The target is the SSCRP protein from Diaporthe.

Target sequence: MHTLIFAHLILVQLGVTATRSPLKRELDKVVCRIPGYDHANKGTVEDGIAYLRGHDPQEVDVCHQPGGGGCPSRVSCDKSAAIYVCNDDPDHDKTLGLSDVADRAQSILDTEGCVWHPSTSHVVQGQAFDDGGWNVIVGIKNGDSC

Starting binder sequence: MYFALSDLTRQEDGYYFVYRLNEDGTPGDIVAALYVRNGKIYPAQGFELFANLDLDREDLRARRAR

Co-folded model of the target and the binder:
Amino acid sequence: MHTLIFAHLILVQLGVTATRSPLKRELDKVVCRIPGYDHANKGTVEDGIAYLRGHDPQEVDVCHQPGGGGCPSRVSCDKSAAIYVCNDDPDHDKTLGLSDVADRAQSILDTEGCVWHPSTSHVVQGQAFDDGGWNVIVGIKNGDSC
Amino acid sequence: MYFALSDLTRQEDGYYFVYRLNEDGTPGDIVAALYVRNGKIYPAQGFELFANLDLDREDLRARRAR
Repeated sequence: MHTLIFAHLILVQLGVTATRSPLKRELDKVVCRIPGYDHANKGTVEDGIAYLRGHDPQEVDVCHQPGGGGCPSRVSCDKSAAIYVCNDDPDHDKTLGLSDVADRAQSILDTEGCVWHPSTSHVVQGQAFDDGGWNVIVGIKNGDSC
Repeated sequence: MYFALSDLTRQEDGYYFVYRLNEDGTPGDIVAALYVRNGKIYPAQGFELFANLDLDREDLRARRAR
């Protein structure tokens, strides 16, 4: 014999906890799923990040062009999982540290919307921007391979 | 704060995201990234199709990438 008790639930699950969740936004200049690039295996991109952090010399030059969108450089690629660095400043070439490029690539991997799980492995695709006018892309440019 | 695209030429140098407005007027998906430099607007890498963006588009808004 089951007795149903109708509790008068006055629930005031009152949330004074209008807590802004702690933001992971030390750098939130990231967009995911940008046009012109396919996704890459996340683990292979992680190997690329480690490669950049250990690289000697650390310096990479990225040229500018007057219309913006300067010479994109592919700084890591394995199994069609690539890391690109690009200069959007129309006036200045940049000399960048490959560890700084790796940090931007990592921020893409740390951005929830940029990583997903289409079958048995995680994949990643996105772009991170730096206040200095340069950016990093993780993925594989359409038509590119390695 | 989201602002009209025509205001981009008065903004500080830096990256800006362009949002398409939802039907209710709230900002929706990011549709482009732009670099502003000395009051001029350049598409970020990957967004070259936006090189001739009509700044009078009323369905778009911009905000500094943060």

All structures and outcomes here are computed, and none has been confirmed by experiment.

Taken together, threonine in place of the binder's Asn38, arginine in place of Tyr42 and glutamine in place of Ala65 appear to disfavor predicted binding. Tyr42 lies against the target's Gly67, Gly68 and Pro90, whereas arginine keeps only the proline, and the binder shifts. A flat ring may suit that glycine-rich surface better, but the changes cannot be separated. The starting design remains the baseline.

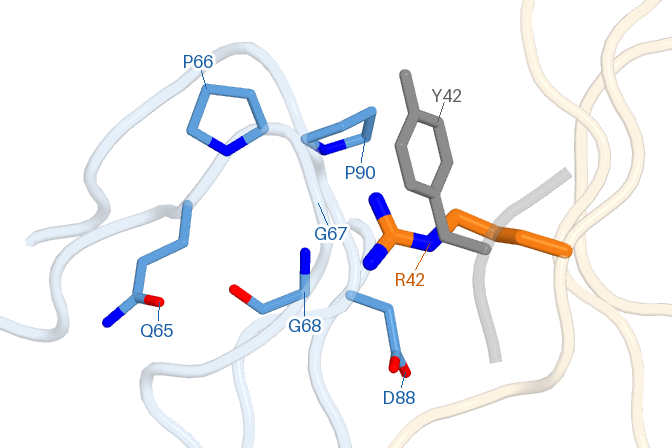
Arginine in place of Tyr42 near the target's Gly67, Gly68 and Pro90, with the old side chain gray, the new one orange and target residues blue. Here and below, any dashes link polar atoms that lie close in one sampled model; the text goes by what most predictions agree on, which may be fewer bonds.

Lysine in place of the binder's Tyr15 is predicted to weaken binding greatly. This first-strand tyrosine nestles among the target's Asp88, Phe129, Asp130, Gly133 and Trp134, hydrogen bonding to Asp88 and the backbone of Gly133 and Trp134. With lysine, no reliable binding position emerges. The site probably needs a ring and hydroxyl more than a positive charge. The baseline stands.

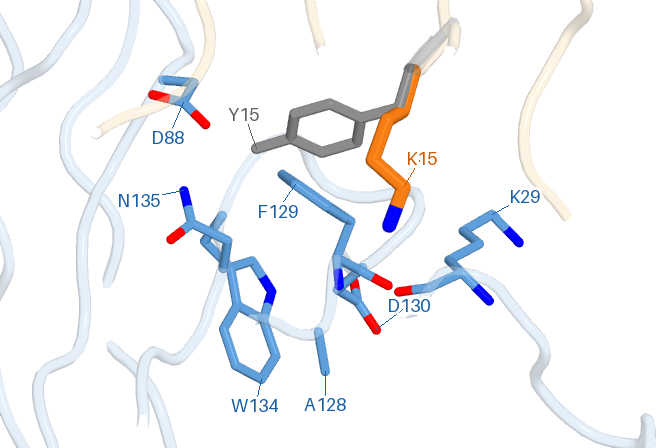
Lysine in place of Tyr15, overlaid on the earlier pose beside the target's Asp88, Phe129 and Trp134.

With tryptophan in place of the binder's Phe47, predicted binding rises. Both rings cover the target's hydrophobic Val31, Ile34 and Pro35, but tryptophan adds a hydrogen bond to the target's Gln127. Its ring NH plausibly serves the polar edge of this patch, though the binder's Ala44 eases away from the target's Phe129. This design becomes the baseline.

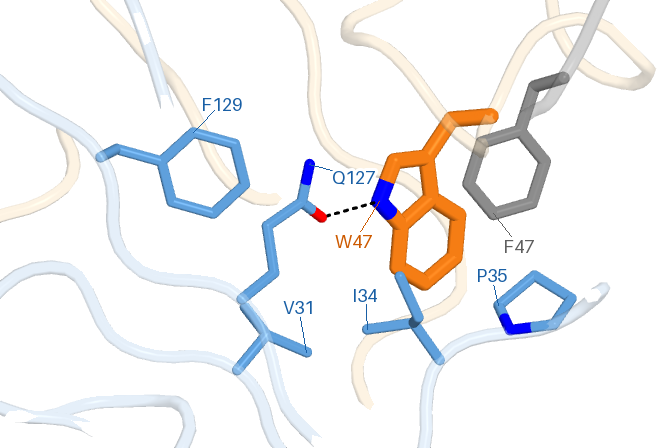
Tryptophan in place of Phe47, with the target's Val31, Ile34, Pro35 and Gln127.

Under arginine in place of the binder's Tyr19 and glycine in place of Arg37, modelled binding is much worse. Position 19 makes no lasting target contact either way. Arg37, on the second strand, forms salt bridges with the target's Asp89 and Asp91, rests on Pro90 and hydrogen bonds to His92, and glycine loses all of this. That loss is the likelier cause, although either change could also unsettle the binder's sheet. Neither is kept.

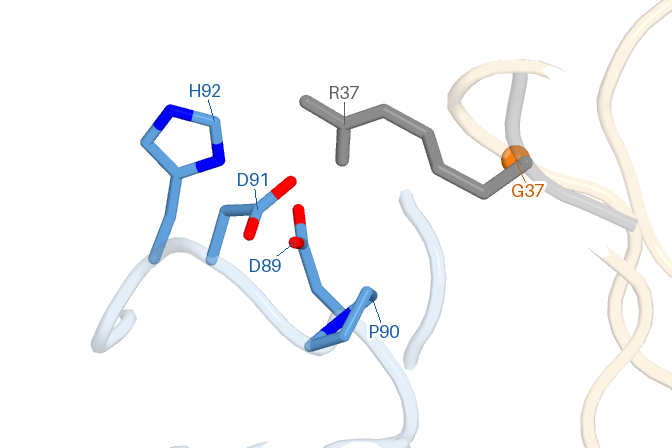
Glycine in place of Arg37, beside the target's Asp89, Pro90, Asp91 and His92.

On its own, leucine in place of the binder's Arg37 appears to disfavor predicted binding. Leucine still touches the target's Pro90 but gives up the salt bridges and the bond to His92, while the binder's Tyr35 slips off that proline. This acidic loop seems to want a positive charge as well as packing. Arginine stays.

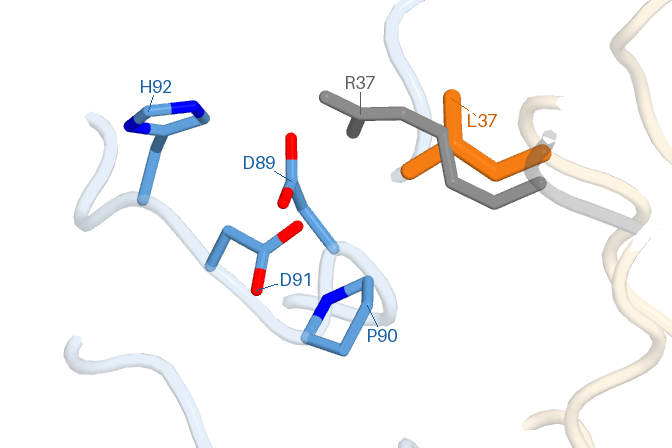
Leucine in place of Arg37, facing the target's loop from Asp89 to His92.

Glycine in place of the binder's Ala44 sharply weakens predicted binding. The alanine only grazes the target's Asp88 and Phe129, and glycine only Asp88, while the binder's Tyr15 loses its bond to the target's Trp134 backbone. These small differences hardly explain so large a drop; glycine may make the binder's loop too flexible. The baseline is unchanged.

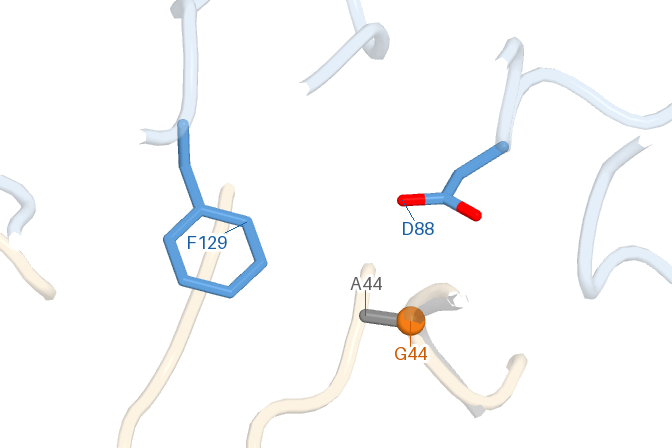
Glycine in place of Ala44, near the target's Asp88 and Phe129.

With valine in place of the binder's Ala33 and lysine in place of Arg37, predicted binding rises. Valine sits on the target's Phe129, as alanine does, with more hydrophobic bulk and a shape that favors strands. Lysine drops the bond to the target's His92 but keeps the salt bridges to Asp89 and Asp91 and lies along Asp89 and Pro90. Either change could account for the gain, and both enter the baseline.

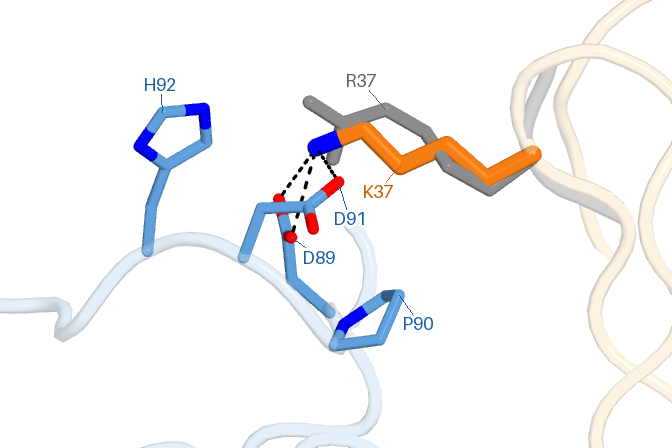
Lysine in place of Arg37, with the target's Asp89, Pro90, Asp91 and His92.

Under glutamine in place of the binder's Asn38, tryptophan in place of Tyr42 and tyrosine in place of Arg66, computed binding is much worse. The design finds no dependable placement on the target. Of the replaced residues, only Tyr42 is firmly engaged, against the target's Gly67, Gly68 and Pro90. Tryptophan may be too bulky there, but no single change can be blamed, and none is retained.

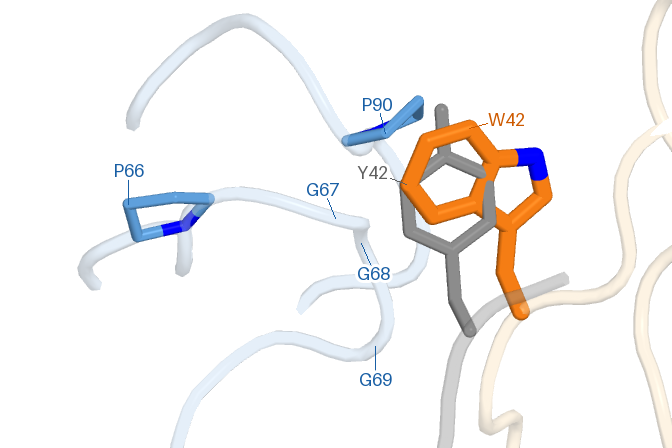
Tryptophan in place of Tyr42, by the target's Gly67, Gly68 and Pro90.

As a group, threonine in place of the binder's Val33, glutamate in place of Tyr35 and aspartate in place of Tyr42 appear to disfavor predicted binding strongly. The binder docks differently, and these positions lose their hold on the target's Phe129, Asp88, Pro90, Gly133 and Gly67–Gly68. Trading rings for acids near the target's aspartate-rich loop probably both removes packing and adds repulsion. The baseline holds.

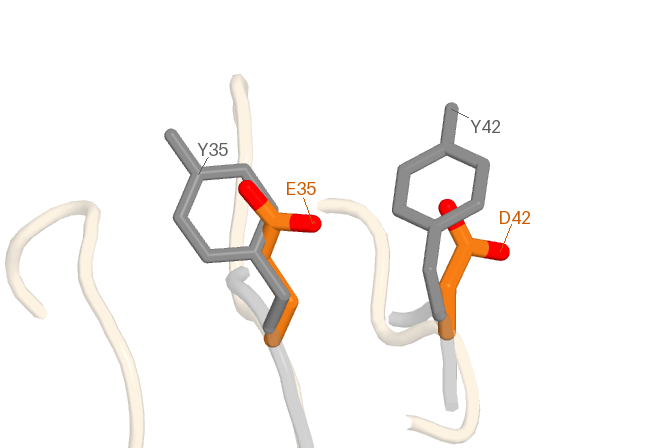
Glutamate in place of Tyr35 and aspartate in place of Tyr42, with the old binder overlaid on the new pose and no target residue near enough to draw.

Arginine in place of the binder's Gln45, glutamine in place of Leu49 and valine in place of Ala65 are predicted to improve binding. Arginine keeps the backbone hydrogen bonds to the target's Asp88 and Gln127 and the contact with Cys86. It trades the target's Asn135 and Ile137 for Gly69, Gly70 and Pro72, despite a like charge nearby on Lys141. Val65 settles against the target's Lys29, Gln49 merely brushes Pro35, and the binder's Tyr15 gains a bond to the target's Asn135. The credit cannot be divided, and all three changes join the baseline.

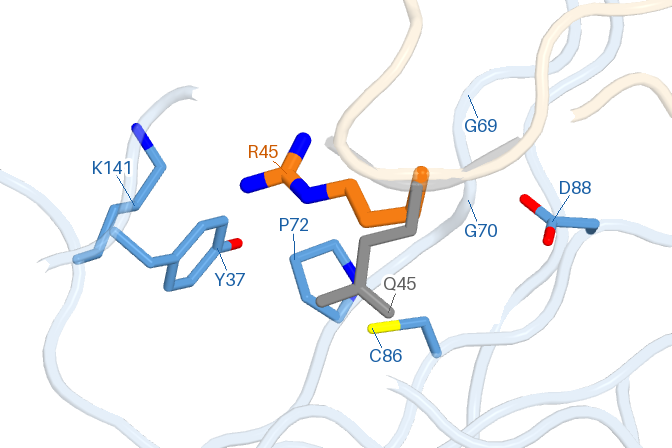
Arginine in place of Gln45, among the target's Gly69, Gly70, Pro72, Cys86, Asp88 and Lys141.

With alanine in place of the binder's Tyr15 and asparagine in place of Arg45, predicted binding falls steeply. Alanine retains only the target's Phe129 from the tyrosine's whole network. Asparagine stays well engaged, bonding to the target's Gly69, Gly70, Gln127 and Asn135, though it loses Pro72 and Asp88. Given the result with lysine at position 15, the missing tyrosine is the likelier cause. Both changes are dropped.

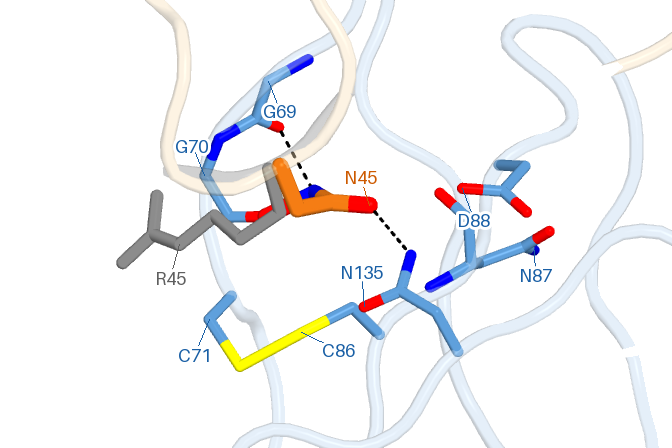
Asparagine in place of Arg45, with the target's Gly69, Gly70, Cys86 and Asn135.

Under alanine in place of the binder's Val33 and methionine in place of Glu48, modelled binding is much worse. Alanine still reaches the target's Phe129, methionine only skims Gly68 and Gly69 where glutamate rests on Gly69, and the binder shifts. The contacts do little to explain the size of the loss, especially as earlier baselines tolerate Ala33. Valine and glutamate remain.

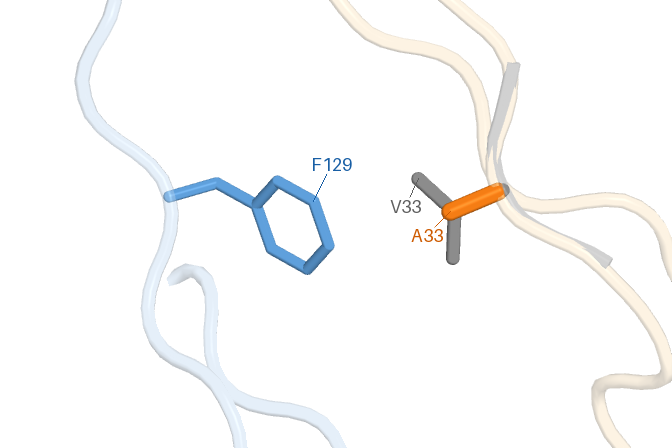
Alanine in place of Val33 beside the target's Phe129, with the old binder overlaid on the new pose.

In combination, threonine in place of the binder's Trp47 and tryptophan in place of Val65 appear to disfavor predicted binding heavily. Threonine leaves the target's Val31, Ile34 and Pro35 and scarcely reaches Gln127. The binder moves, and its Tyr15 loses packing on the target's Trp134 and the bond to Asn135. Trp65 adds the target's Asp28 to the Lys29 contact, which apparently cannot make up for the vacated patch. The baseline is retained.

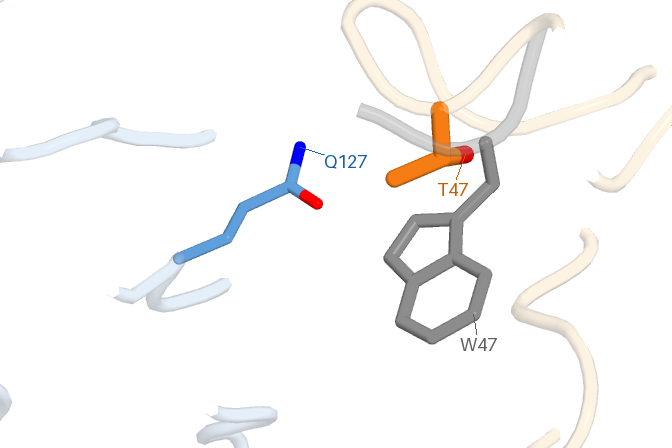
Threonine in place of Trp47 near the target's Gln127, with the old binder overlaid on the new pose.

Arginine in place of the binder's Lys37, glutamine in place of Arg45 and proline in place of Trp47 greatly weaken predicted binding. In a shifted pose, Arg37 keeps only the salt bridge to the target's Asp89, Gln45 bonds only to Gln127, and proline leaves the hydrophobic patch for the target's Gln65. Since Arg37 and Gln45 both serve in earlier baselines, suspicion falls on proline, which removes the aromatic ring and constrains the backbone. Nothing carries forward.

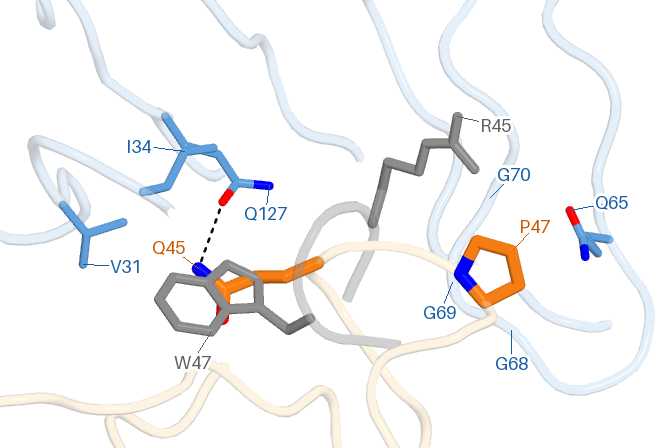
Glutamine in place of Arg45 and proline in place of Trp47, near the target's Val31, Ile34, Gln65 and Gln127.

With glutamine in place of the binder's Arg45 and aspartate in place of Glu48, predicted binding falls markedly. Glutamine preserves the backbone bonds and the packing on the target's Pro72 and Cys86, but not on Gly69 and Gly70. The shorter aspartate also loses the target's Gly69. Both positions thus release the glycine-rich loop, suggesting that side-chain reach matters here. The baseline stays.

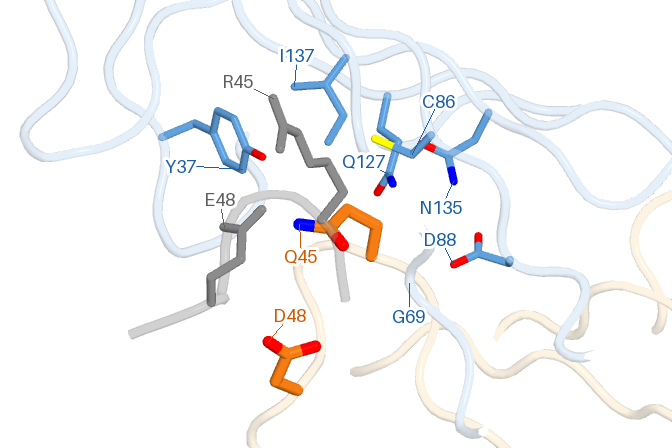
Glutamine in place of Arg45 and aspartate in place of Glu48, with the target's Gly69, Cys86, Asp88 and Gln127.

Under alanine in place of the binder's Trp47, computed binding is worse. Alanine makes only glancing contact with the target's Ile34, Pro35, Gln127 and Ile137. The binder shifts, bringing its Gln49 onto the target's Pro35 but loosening Tyr15 from the target's Asp130, Trp134 and Asn135. This single change suggests that the large ring helps seat the whole interface. Tryptophan is kept.

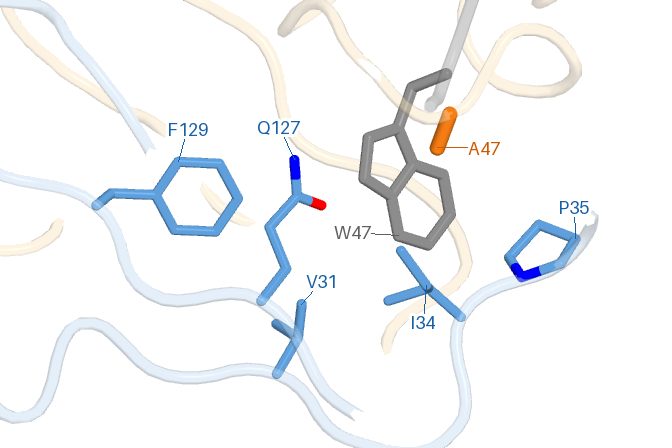
Alanine in place of Trp47, facing the target's Val31, Ile34, Pro35 and Gln127.

The best design carries Val33, Lys37, Arg45, Trp47, Gln49 and Val65. It is predicted to bind far better than the starting design, with a confidently modelled interface.

Final binder sequence: MYFALSDLTRQEDGYYFVYRLNEDGTPGDIVAVLYVKNGKIYPARGWEQFANLDLDREDLRARRVR

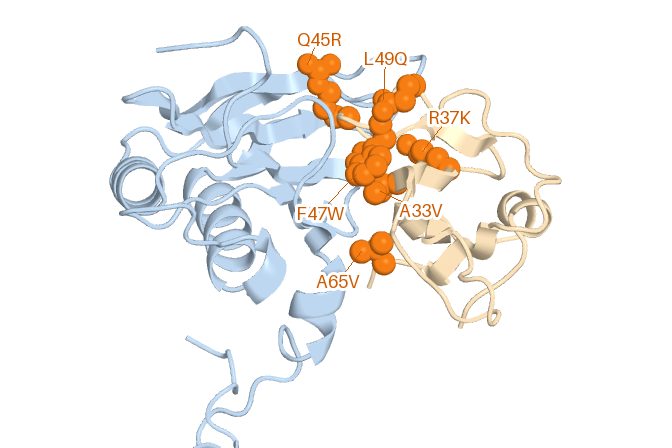
The final complex, with the target pale blue, the binder pale orange and side chains that differ from the start as orange spheres.

Against this target, the predictions favor aromatic anchors that also hydrogen bond: binder Tyr15 between the target's Asp88, Phe129 and Trp134, and binder Trp47 across the target's Val31, Ile34 and Pro35, reaching Gln127. Binder position 37 needs a positive side chain for the target's Asp89 and Asp91. On less direct evidence, the predictions favor binder tyrosines at 35 and 42 around the target's Pro90, valines at 33 and 65 against the target's Phe129 and Lys29, and the long Arg45 and Glu48 along its glycine-rich loop. They argue against shrinking either anchor, putting lysine at binder position 15 or glycine at 44, removing the charge at 37, and probably placing acids near the target's aspartates.